# Minibinder edits against the antiterminator BglG

The target is the BGL operon antiterminator BglG from Lactococcus, possibly a single domain of it.

Target sequence: MSDESNGFKKAKLVSSIINLVKYASMCELNTASIHYNRFLIHVRYFADRFFSNLLIDEADGLYKQMWHLYPIEMGIALRIAEYIMQTYQIKIPESELAYLGVHINRLIQYSSNGTKKGQILEK

Starting binder: DKELIGKKLDKISDMRQIYFKAKSPEVRRFIRRVLRKLLRALREIIESGKSPSEEELDEMFRRIIEEFLEEARRLGNEEAVEAARRALEVVAQ

Here is the predicted structure of the unmutated complex.
Amino acid sequence: MSDESNGFKKAKLVSSIINLVKYASMCELNTASIHYNRFLIHVRYFADRFFSNLLIDEADGLYKQMWHLYPIEMGIALRIAEYIMQTYQIKIPESELAYLGVHINRLIQYSSNGTKKGQILEK
Amino acid sequence: DKELIGKKLDKISDMRQIYFKAKSPEVRRFIRRVLRKLLRALREIIESGKSPSEEELDEMFRRIIEEFLEEARRLGNEEAVEAARRALEVVAQ
């Protein structure tokens, strides 16, 4: 535990997740918005549980339902899980992935894209 | 409906921090039971295709948490009582 603290590790993981979501969602993220701040808070909470070895592992069925409700956002959550497996060699429980999907969806839904239906017409 | 479901899942996610911050295994186990029942109720709505109002969902959540609050009071577990009260505050937000 030389020069890397939990605080530094958390900040690095949080930043990596946020950047991955920015890239994968292709949405303009308004960092001053309440919805971005809520997303950031929840990613920090996830990082807290991750580095404390307190990820919640409940087989409650939400994961399957999230794929039906928010398939794009769950795809982004899987990319986060792949990054974490490659970087930390840790598998993320399905319950945590389901909530990451929820938070990604709420971020995207309230981004500039959620109020700009015209962006859907680019094809 | 997706918006309302997502809004309520976000509240349940906030309550997962009550679980994370719990100091006793008993209170942590209590909060897990609350979270599990709330999620099951919401999943049943999703699976049924029903479209309840936000007031109906909040009332359902409140009644579930109040049952646990009564249980915690009956057992005299002050930490569980406080956890249930904080969960009620989250629903009311």

Every structure and outcome here reflects how a computational model sees the interface, and none is a laboratory measurement.

## Polar contacts of binder helices 1 and 2

A mutant with histidine in place of Asp14 and isoleucine in place of Glu47 ranks about level with the starting binder, which remains the parent sequence. Asp14 forms a salt bridge with target Arg38 and a hydrogen bond to target His42, while Glu47 hydrogen-bonds to target Gln65. The replacements only graze the target. A new salt bridge from binder Asp10 to target Arg106 may offset the losses.

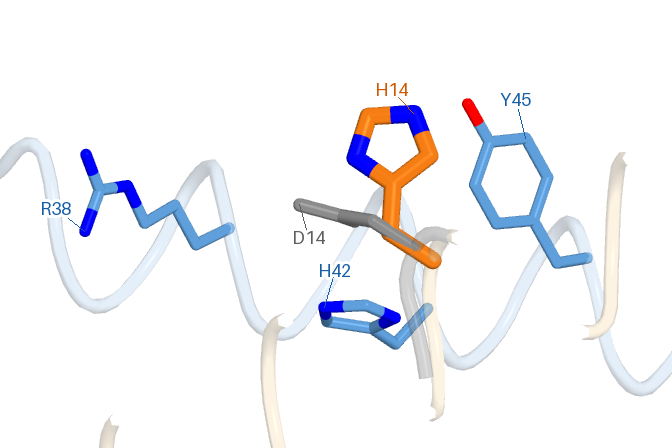
Histidine in place of binder Asp14 near target Arg38, His42 and Tyr45, with the old side chain gray, the new one orange and target residues blue. Dashes in these pictures mark polar contacts in a single prediction; a bond that most other predictions lack is treated as absent in the text.

Glycine in place of Glu3, together with phenylalanine in place of Leu39, is predicted to impair binding. Glycine gives up a salt bridge to target Arg106 and hydrogen bonds to target Gln109 and Tyr110. On helix 2, the phenylalanine keeps leucine's contacts with target Asp60 and Leu62 and adds Gly61, but binder Arg43 stops packing against target Gln65. Either lost polar bonds or added bulk could be responsible, and neither edit is kept.

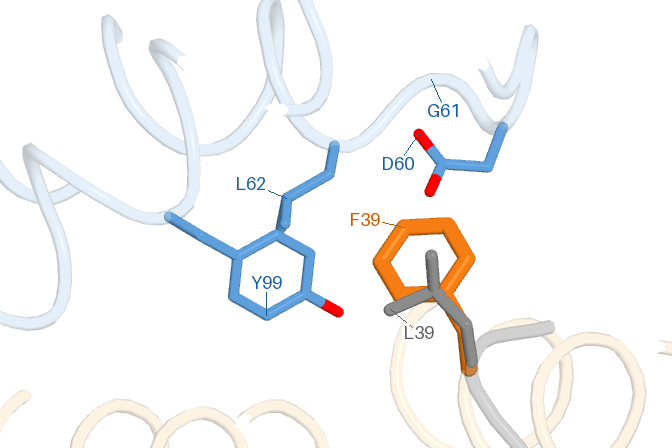
Phenylalanine in place of binder Leu39, with target Asp60, Gly61, Leu62 and Tyr99.

## Helix 1 along the target's Val102 and Arg106

With alanine in place of Leu9 and glutamate in place of Asp10, the mutant ranks better and becomes the parent sequence. Alanine retains contact with target Val102 but lets go of Leu62. Whereas Asp10 bridges to target Arg38 alone, Glu10 pairs with both Arg38 and Arg106, plausibly because it reaches one methylene farther. The two edits arrive together, so their shares of the gain are unknown.

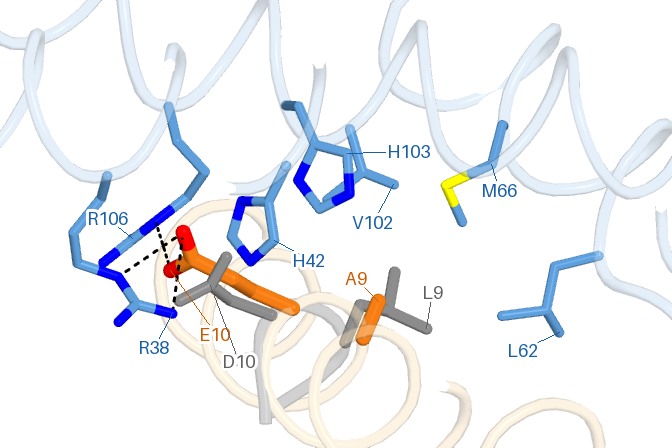
Alanine in place of binder Leu9 and glutamate in place of Asp10, with target Arg38, His42, Leu62, Val102 and Arg106.

Leucine in place of Ala9 and lysine in place of Glu47 are predicted to be neutral as a pair, so the parent sequence stands. Leucine regains target Leu62, while lysine loses the hydrogen bond to target Gln65. These effects may cancel, or both may be small.

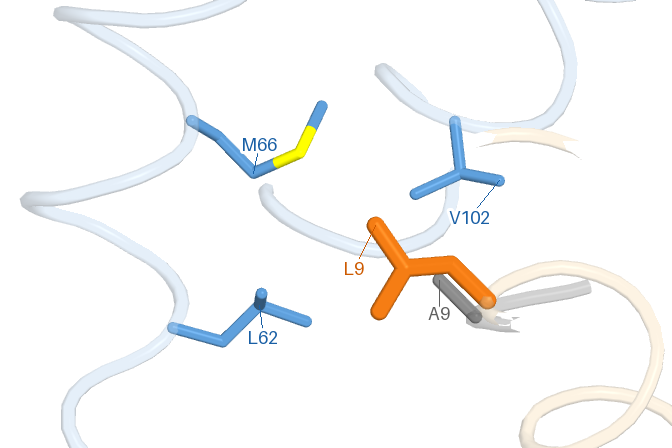
Leucine in place of binder Ala9, with target Leu62, Met66 and Val102.

Predicted affinity is also essentially unchanged with aspartate in place of Glu3 and leucine in place of Ala9, and neither is adopted. Aspartate keeps the hydrogen bond to target Tyr110 and trades the one to Gln109 for a salt bridge with Arg106. Leucine again reaches target Leu62. Either acid appears to suit position 3.

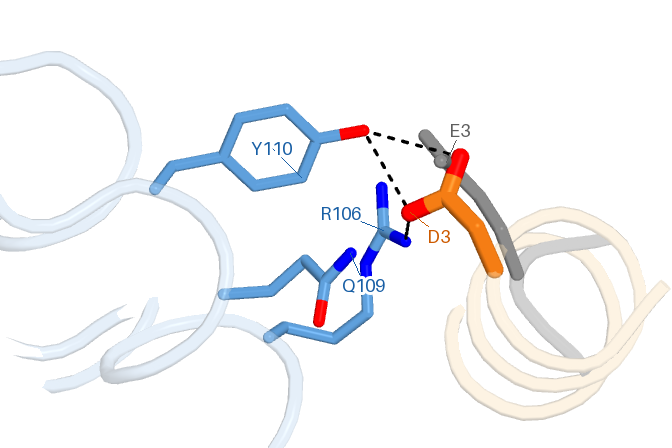
Aspartate in place of binder Glu3, with target Arg106, Gln109 and Tyr110.

## The central face of helix 1

A mutant carrying glycine in place of Gln17 and methionine in place of Tyr19 ranks alongside the parent sequence without displacing it. Glycine abandons the packing against target Tyr45 and the hydrogen bond to Arg49, which suggests that these contribute little. Methionine rests on target Ile56 as tyrosine does.

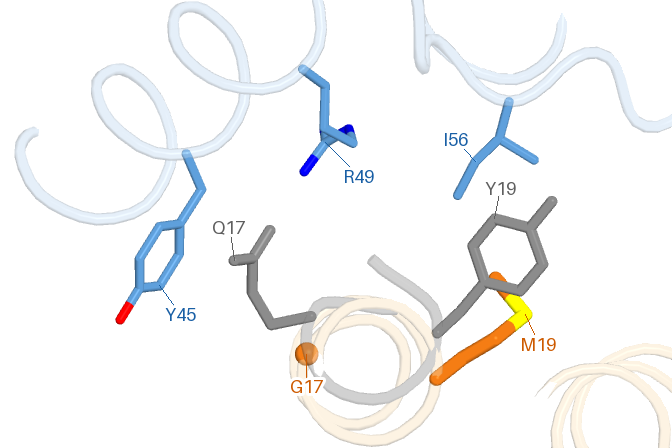
Glycine in place of binder Gln17 and methionine in place of Tyr19, with target Tyr45, Arg49 and Ile56.

Glutamate in place of both Lys7 and Ser13 is predicted to be strongly deleterious, and the mutant is dropped. Position 7 loses most of its contact with target Arg106. Glu13 keeps serine's contacts with target Tyr99 and His103, adds packing against His42 and bridges to Arg49. However, binder Ile12 leaves target Tyr99, and binder Gln17 loses its bond to Arg49. A large charged group may fit poorly in the serine's space, although Glu7 could also contribute.

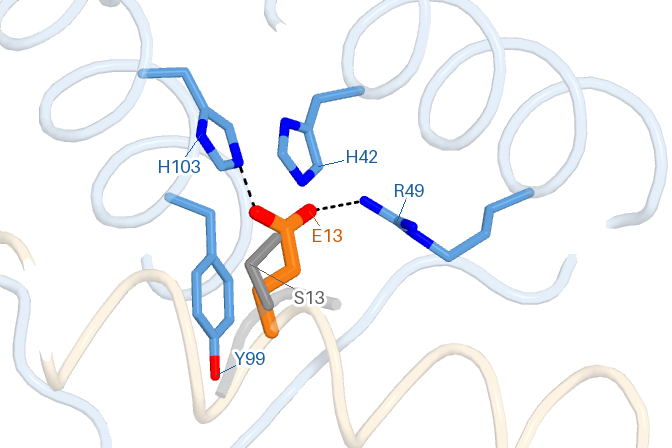
Glutamate in place of binder Ser13, with target His42, Arg49, Tyr99 and His103.

Tryptophan in place of Arg16, combined with glutamate in place of Ile46, ranks far worse and is discarded. The binder docks differently. Despite the nearby positive charge of target Arg49, Arg16 forms salt bridges with target Glu58 and Glu96 and lies against Ile56 and Tyr99. Tryptophan cannot pair with those acids and settles among target Leu62, Ala98, Tyr99 and Val102. Glu46 loses isoleucine's packing against target Gln65 and Leu69, so either edit may have unseated the binder.

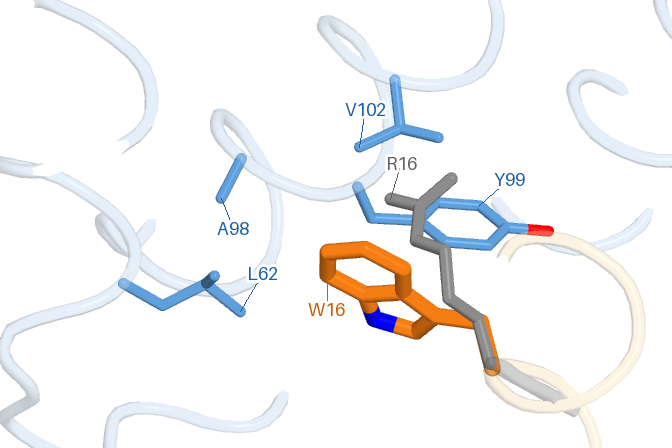
Tryptophan in place of binder Arg16, with target Leu62, Ala98, Tyr99 and Val102 and the old binder superimposed on the new pose.

For lysine in place of Glu10 with methionine in place of Tyr19, predicted affinity is much lower, and the parent sequence is retained. Lysine forfeits the salt bridges to target Arg38 and Arg106 and rests against His103. Binder Asp14 also loses its bonds to target Arg38 and His42. Since Met19 still contacts target Ile56 and was tolerated earlier, a positive charge facing the arginines is the likelier cause.

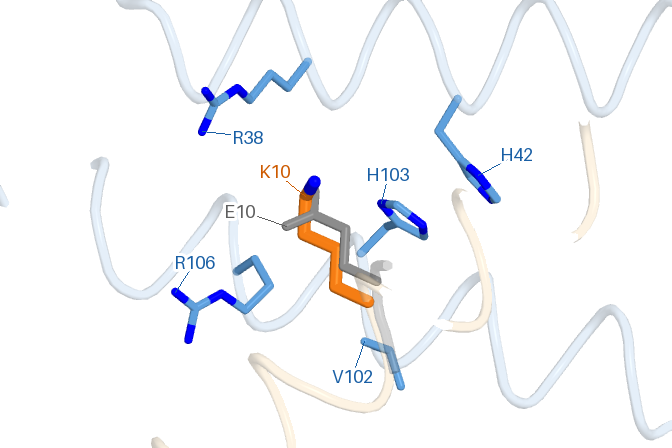
Lysine in place of binder Glu10, with target Arg38, His42, His103 and Arg106.

## Around the target's Leu62 and Tyr45

The mutant with valine in place of Lys7 and glycine in place of Leu39 is superior by the score and becomes the parent sequence. Both edits reduce direct contact, position 7 with target Arg106 and position 39 with target Leu62. Elsewhere, binder Tyr19 and Arg28 gain packing against target Leu54, and binder Arg16 hydrogen-bonds to target Ser95. Less bulk may let the helices settle, or removing a positive charge near Arg106 may help, but neither edit is tested alone.

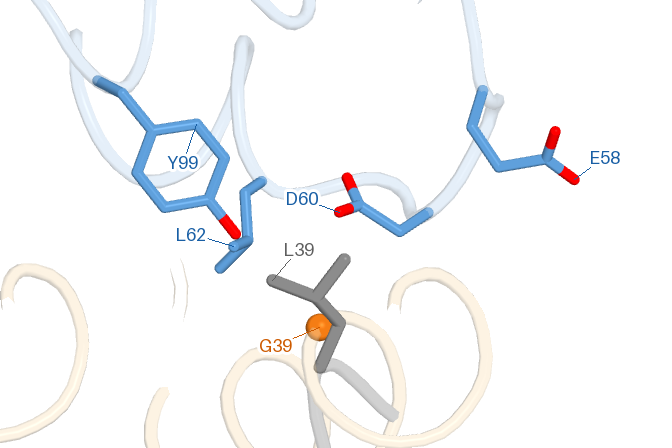
Glycine in place of binder Leu39, with target Glu58, Asp60, Leu62 and Tyr99.

Methionine in place of Ile12 plus glutamine in place of Arg43 is predicted to impair binding severely, and both are set aside. Methionine keeps target Tyr99 and adds Leu62. The shorter, uncharged glutamine loses arginine's hydrogen bond to the backbone of target Asp60 and its packing against Leu62. Binder Arg40 also releases target Ala59 and Asp60. A looser hold on this loop is a plausible cause, though the methionine may share the blame.

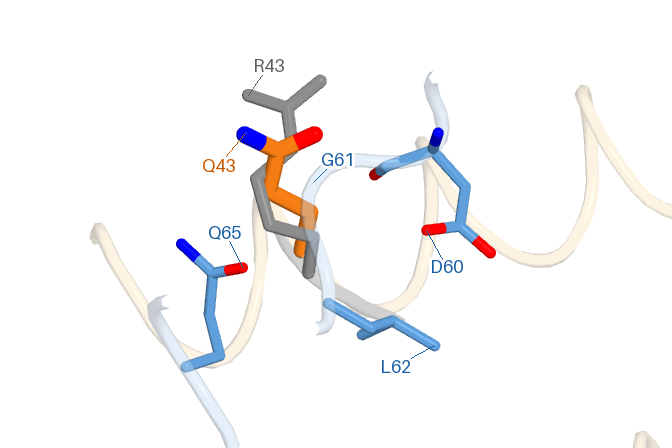
Glutamine in place of binder Arg43, with target Asp60, Gly61, Leu62 and Gln65.

Histidine in place of Gln17 and isoleucine in place of Val81 leave the ranking about the same and are not carried forward. Histidine preserves packing against target Tyr45 without the hydrogen bond to Arg49. Position 81, on helix 4, has no lasting target contact with either side chain.

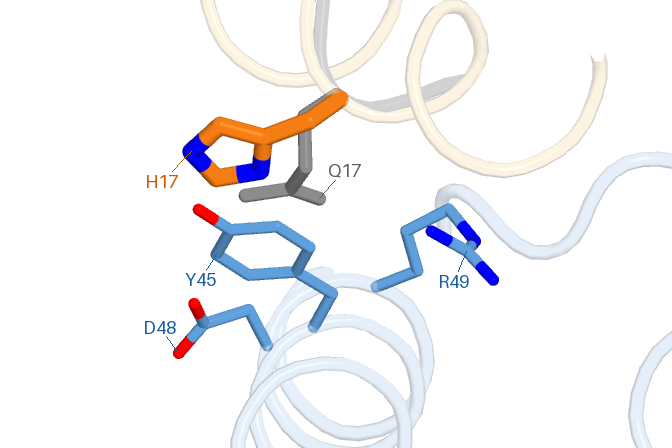
Histidine in place of binder Gln17, with target Tyr45, Asp48 and Arg49.

Leucine in place of Ala9 with histidine in place of Gln17 is likewise predicted to be neutral, leaving the parent sequence unchanged. Leucine extends the contact from target Val102 to Leu62, Met66 and Tyr99, while binder Leu42 loses target Leu62. His17 again lies against target Tyr45. Extra hydrophobic contact at position 9 seems to bring no net benefit.

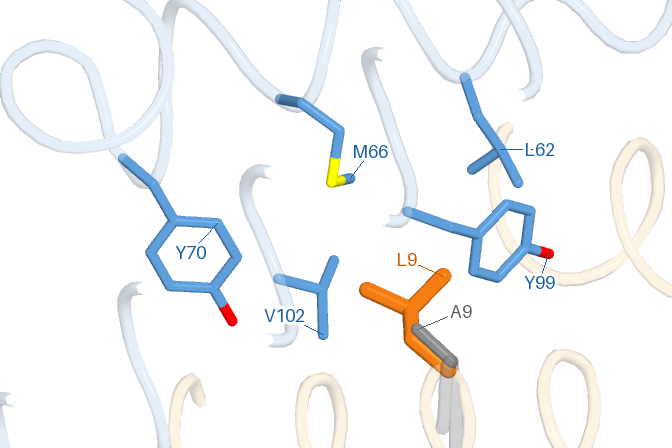
Leucine in place of binder Ala9, with target Leu62, Met66, Tyr99 and Val102.

## The target's acidic loop and histidine patch

With threonine in place of Ser13 and glutamate in place of Arg36, the mutant is inferior by the score and is not kept. Threonine retains the hydrogen bond to target His103, but its packing shifts from Tyr99 to His42 and His103. Glu36 turns a salt bridge with target Glu58 into a meeting of like charges. Crowding at position 13, repulsion at position 36, or both could account for the decline.

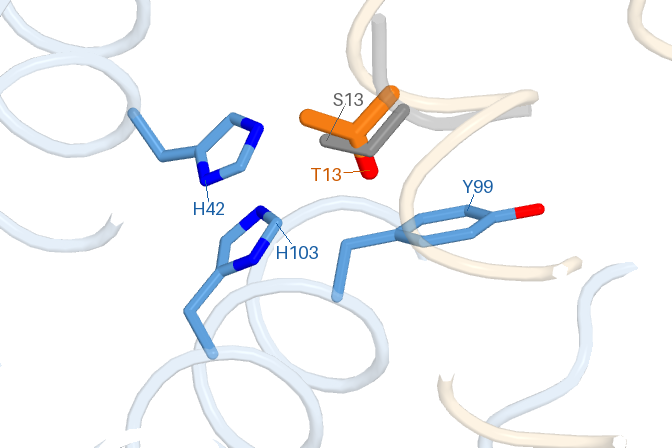
Threonine in place of binder Ser13, with target His42, Tyr99 and His103.

Valine in place of Ile12 and lysine in place of Arg32 make no appreciable difference to predicted affinity, so the parent sequence stays. Valine maintains the contact with target Tyr99. Whereas Arg32 only brushes target Glu58, lysine packs against it and forms a salt bridge with Asp57, to no evident advantage.

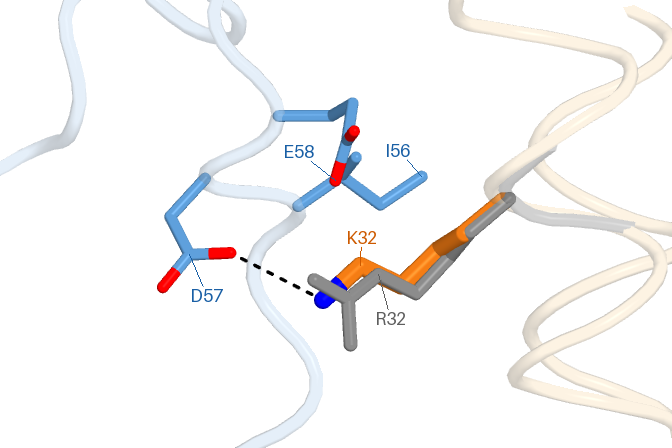
Lysine in place of binder Arg32, with target Ile56, Asp57 and Glu58.

Arginine in place of Glu10, paired with proline in place of Arg28, ranks far worse and is rejected. No reliable binding pose emerges, so the new contacts cannot be described. Arginine probably repels target Arg38 and Arg106, consistent with the lysine result. Proline may also distort helix 2 where Arg28 meets target Leu54.

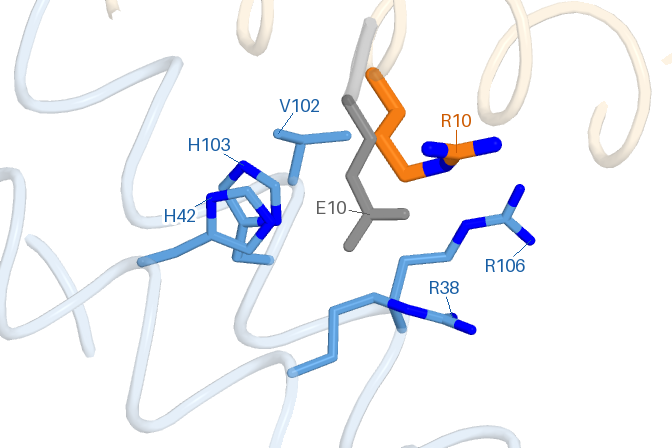
Arginine in place of binder Glu10, with target Arg38, His42, His103 and Arg106.

## The interface as a whole

The best design carries valine in place of Lys7, alanine in place of Leu9, glutamate in place of Asp10 and glycine in place of Leu39. It ranks far better than the starting binder, and its interface is predicted with confidence.

Final binder: DKELIGVKAEKISDMRQIYFKAKSPEVRRFIRRVLRKLGRALREIIESGKSPSEEELDEMFRRIIEEFLEEARRLGNEEAVEAARRALEVVAQ

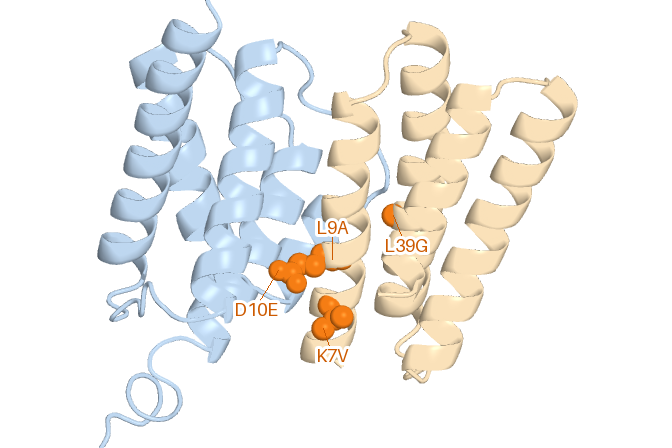
The final complex, with the target pale blue, the binder pale orange and side chains that differ from the start as orange spheres.

On binder helix 1, the predictions favor an acid at position 10, with glutamate spanning target Arg38 and Arg106. They also favor a small serine at 13 beside target Tyr99 and His103, and arginine at 16 reaching target Glu96. Position 3 accepts either acid, position 9 alanine or leucine, and position 12 isoleucine or valine, while 14, 17 and 19 appear tolerant.

On helix 2, the predictions favor Arg36 and Arg43 along the target's acidic loop, little bulk at 39, and hydrophobic Ile46 against target Gln65 and Leu69. Because edits come in pairs, these preferences are inferences. The clearest thing to avoid is positive charge at position 10. Larger side chains at 13, an acid at 36 or 46, and loss of Arg16 or Arg43 also accompany weaker predicted binding.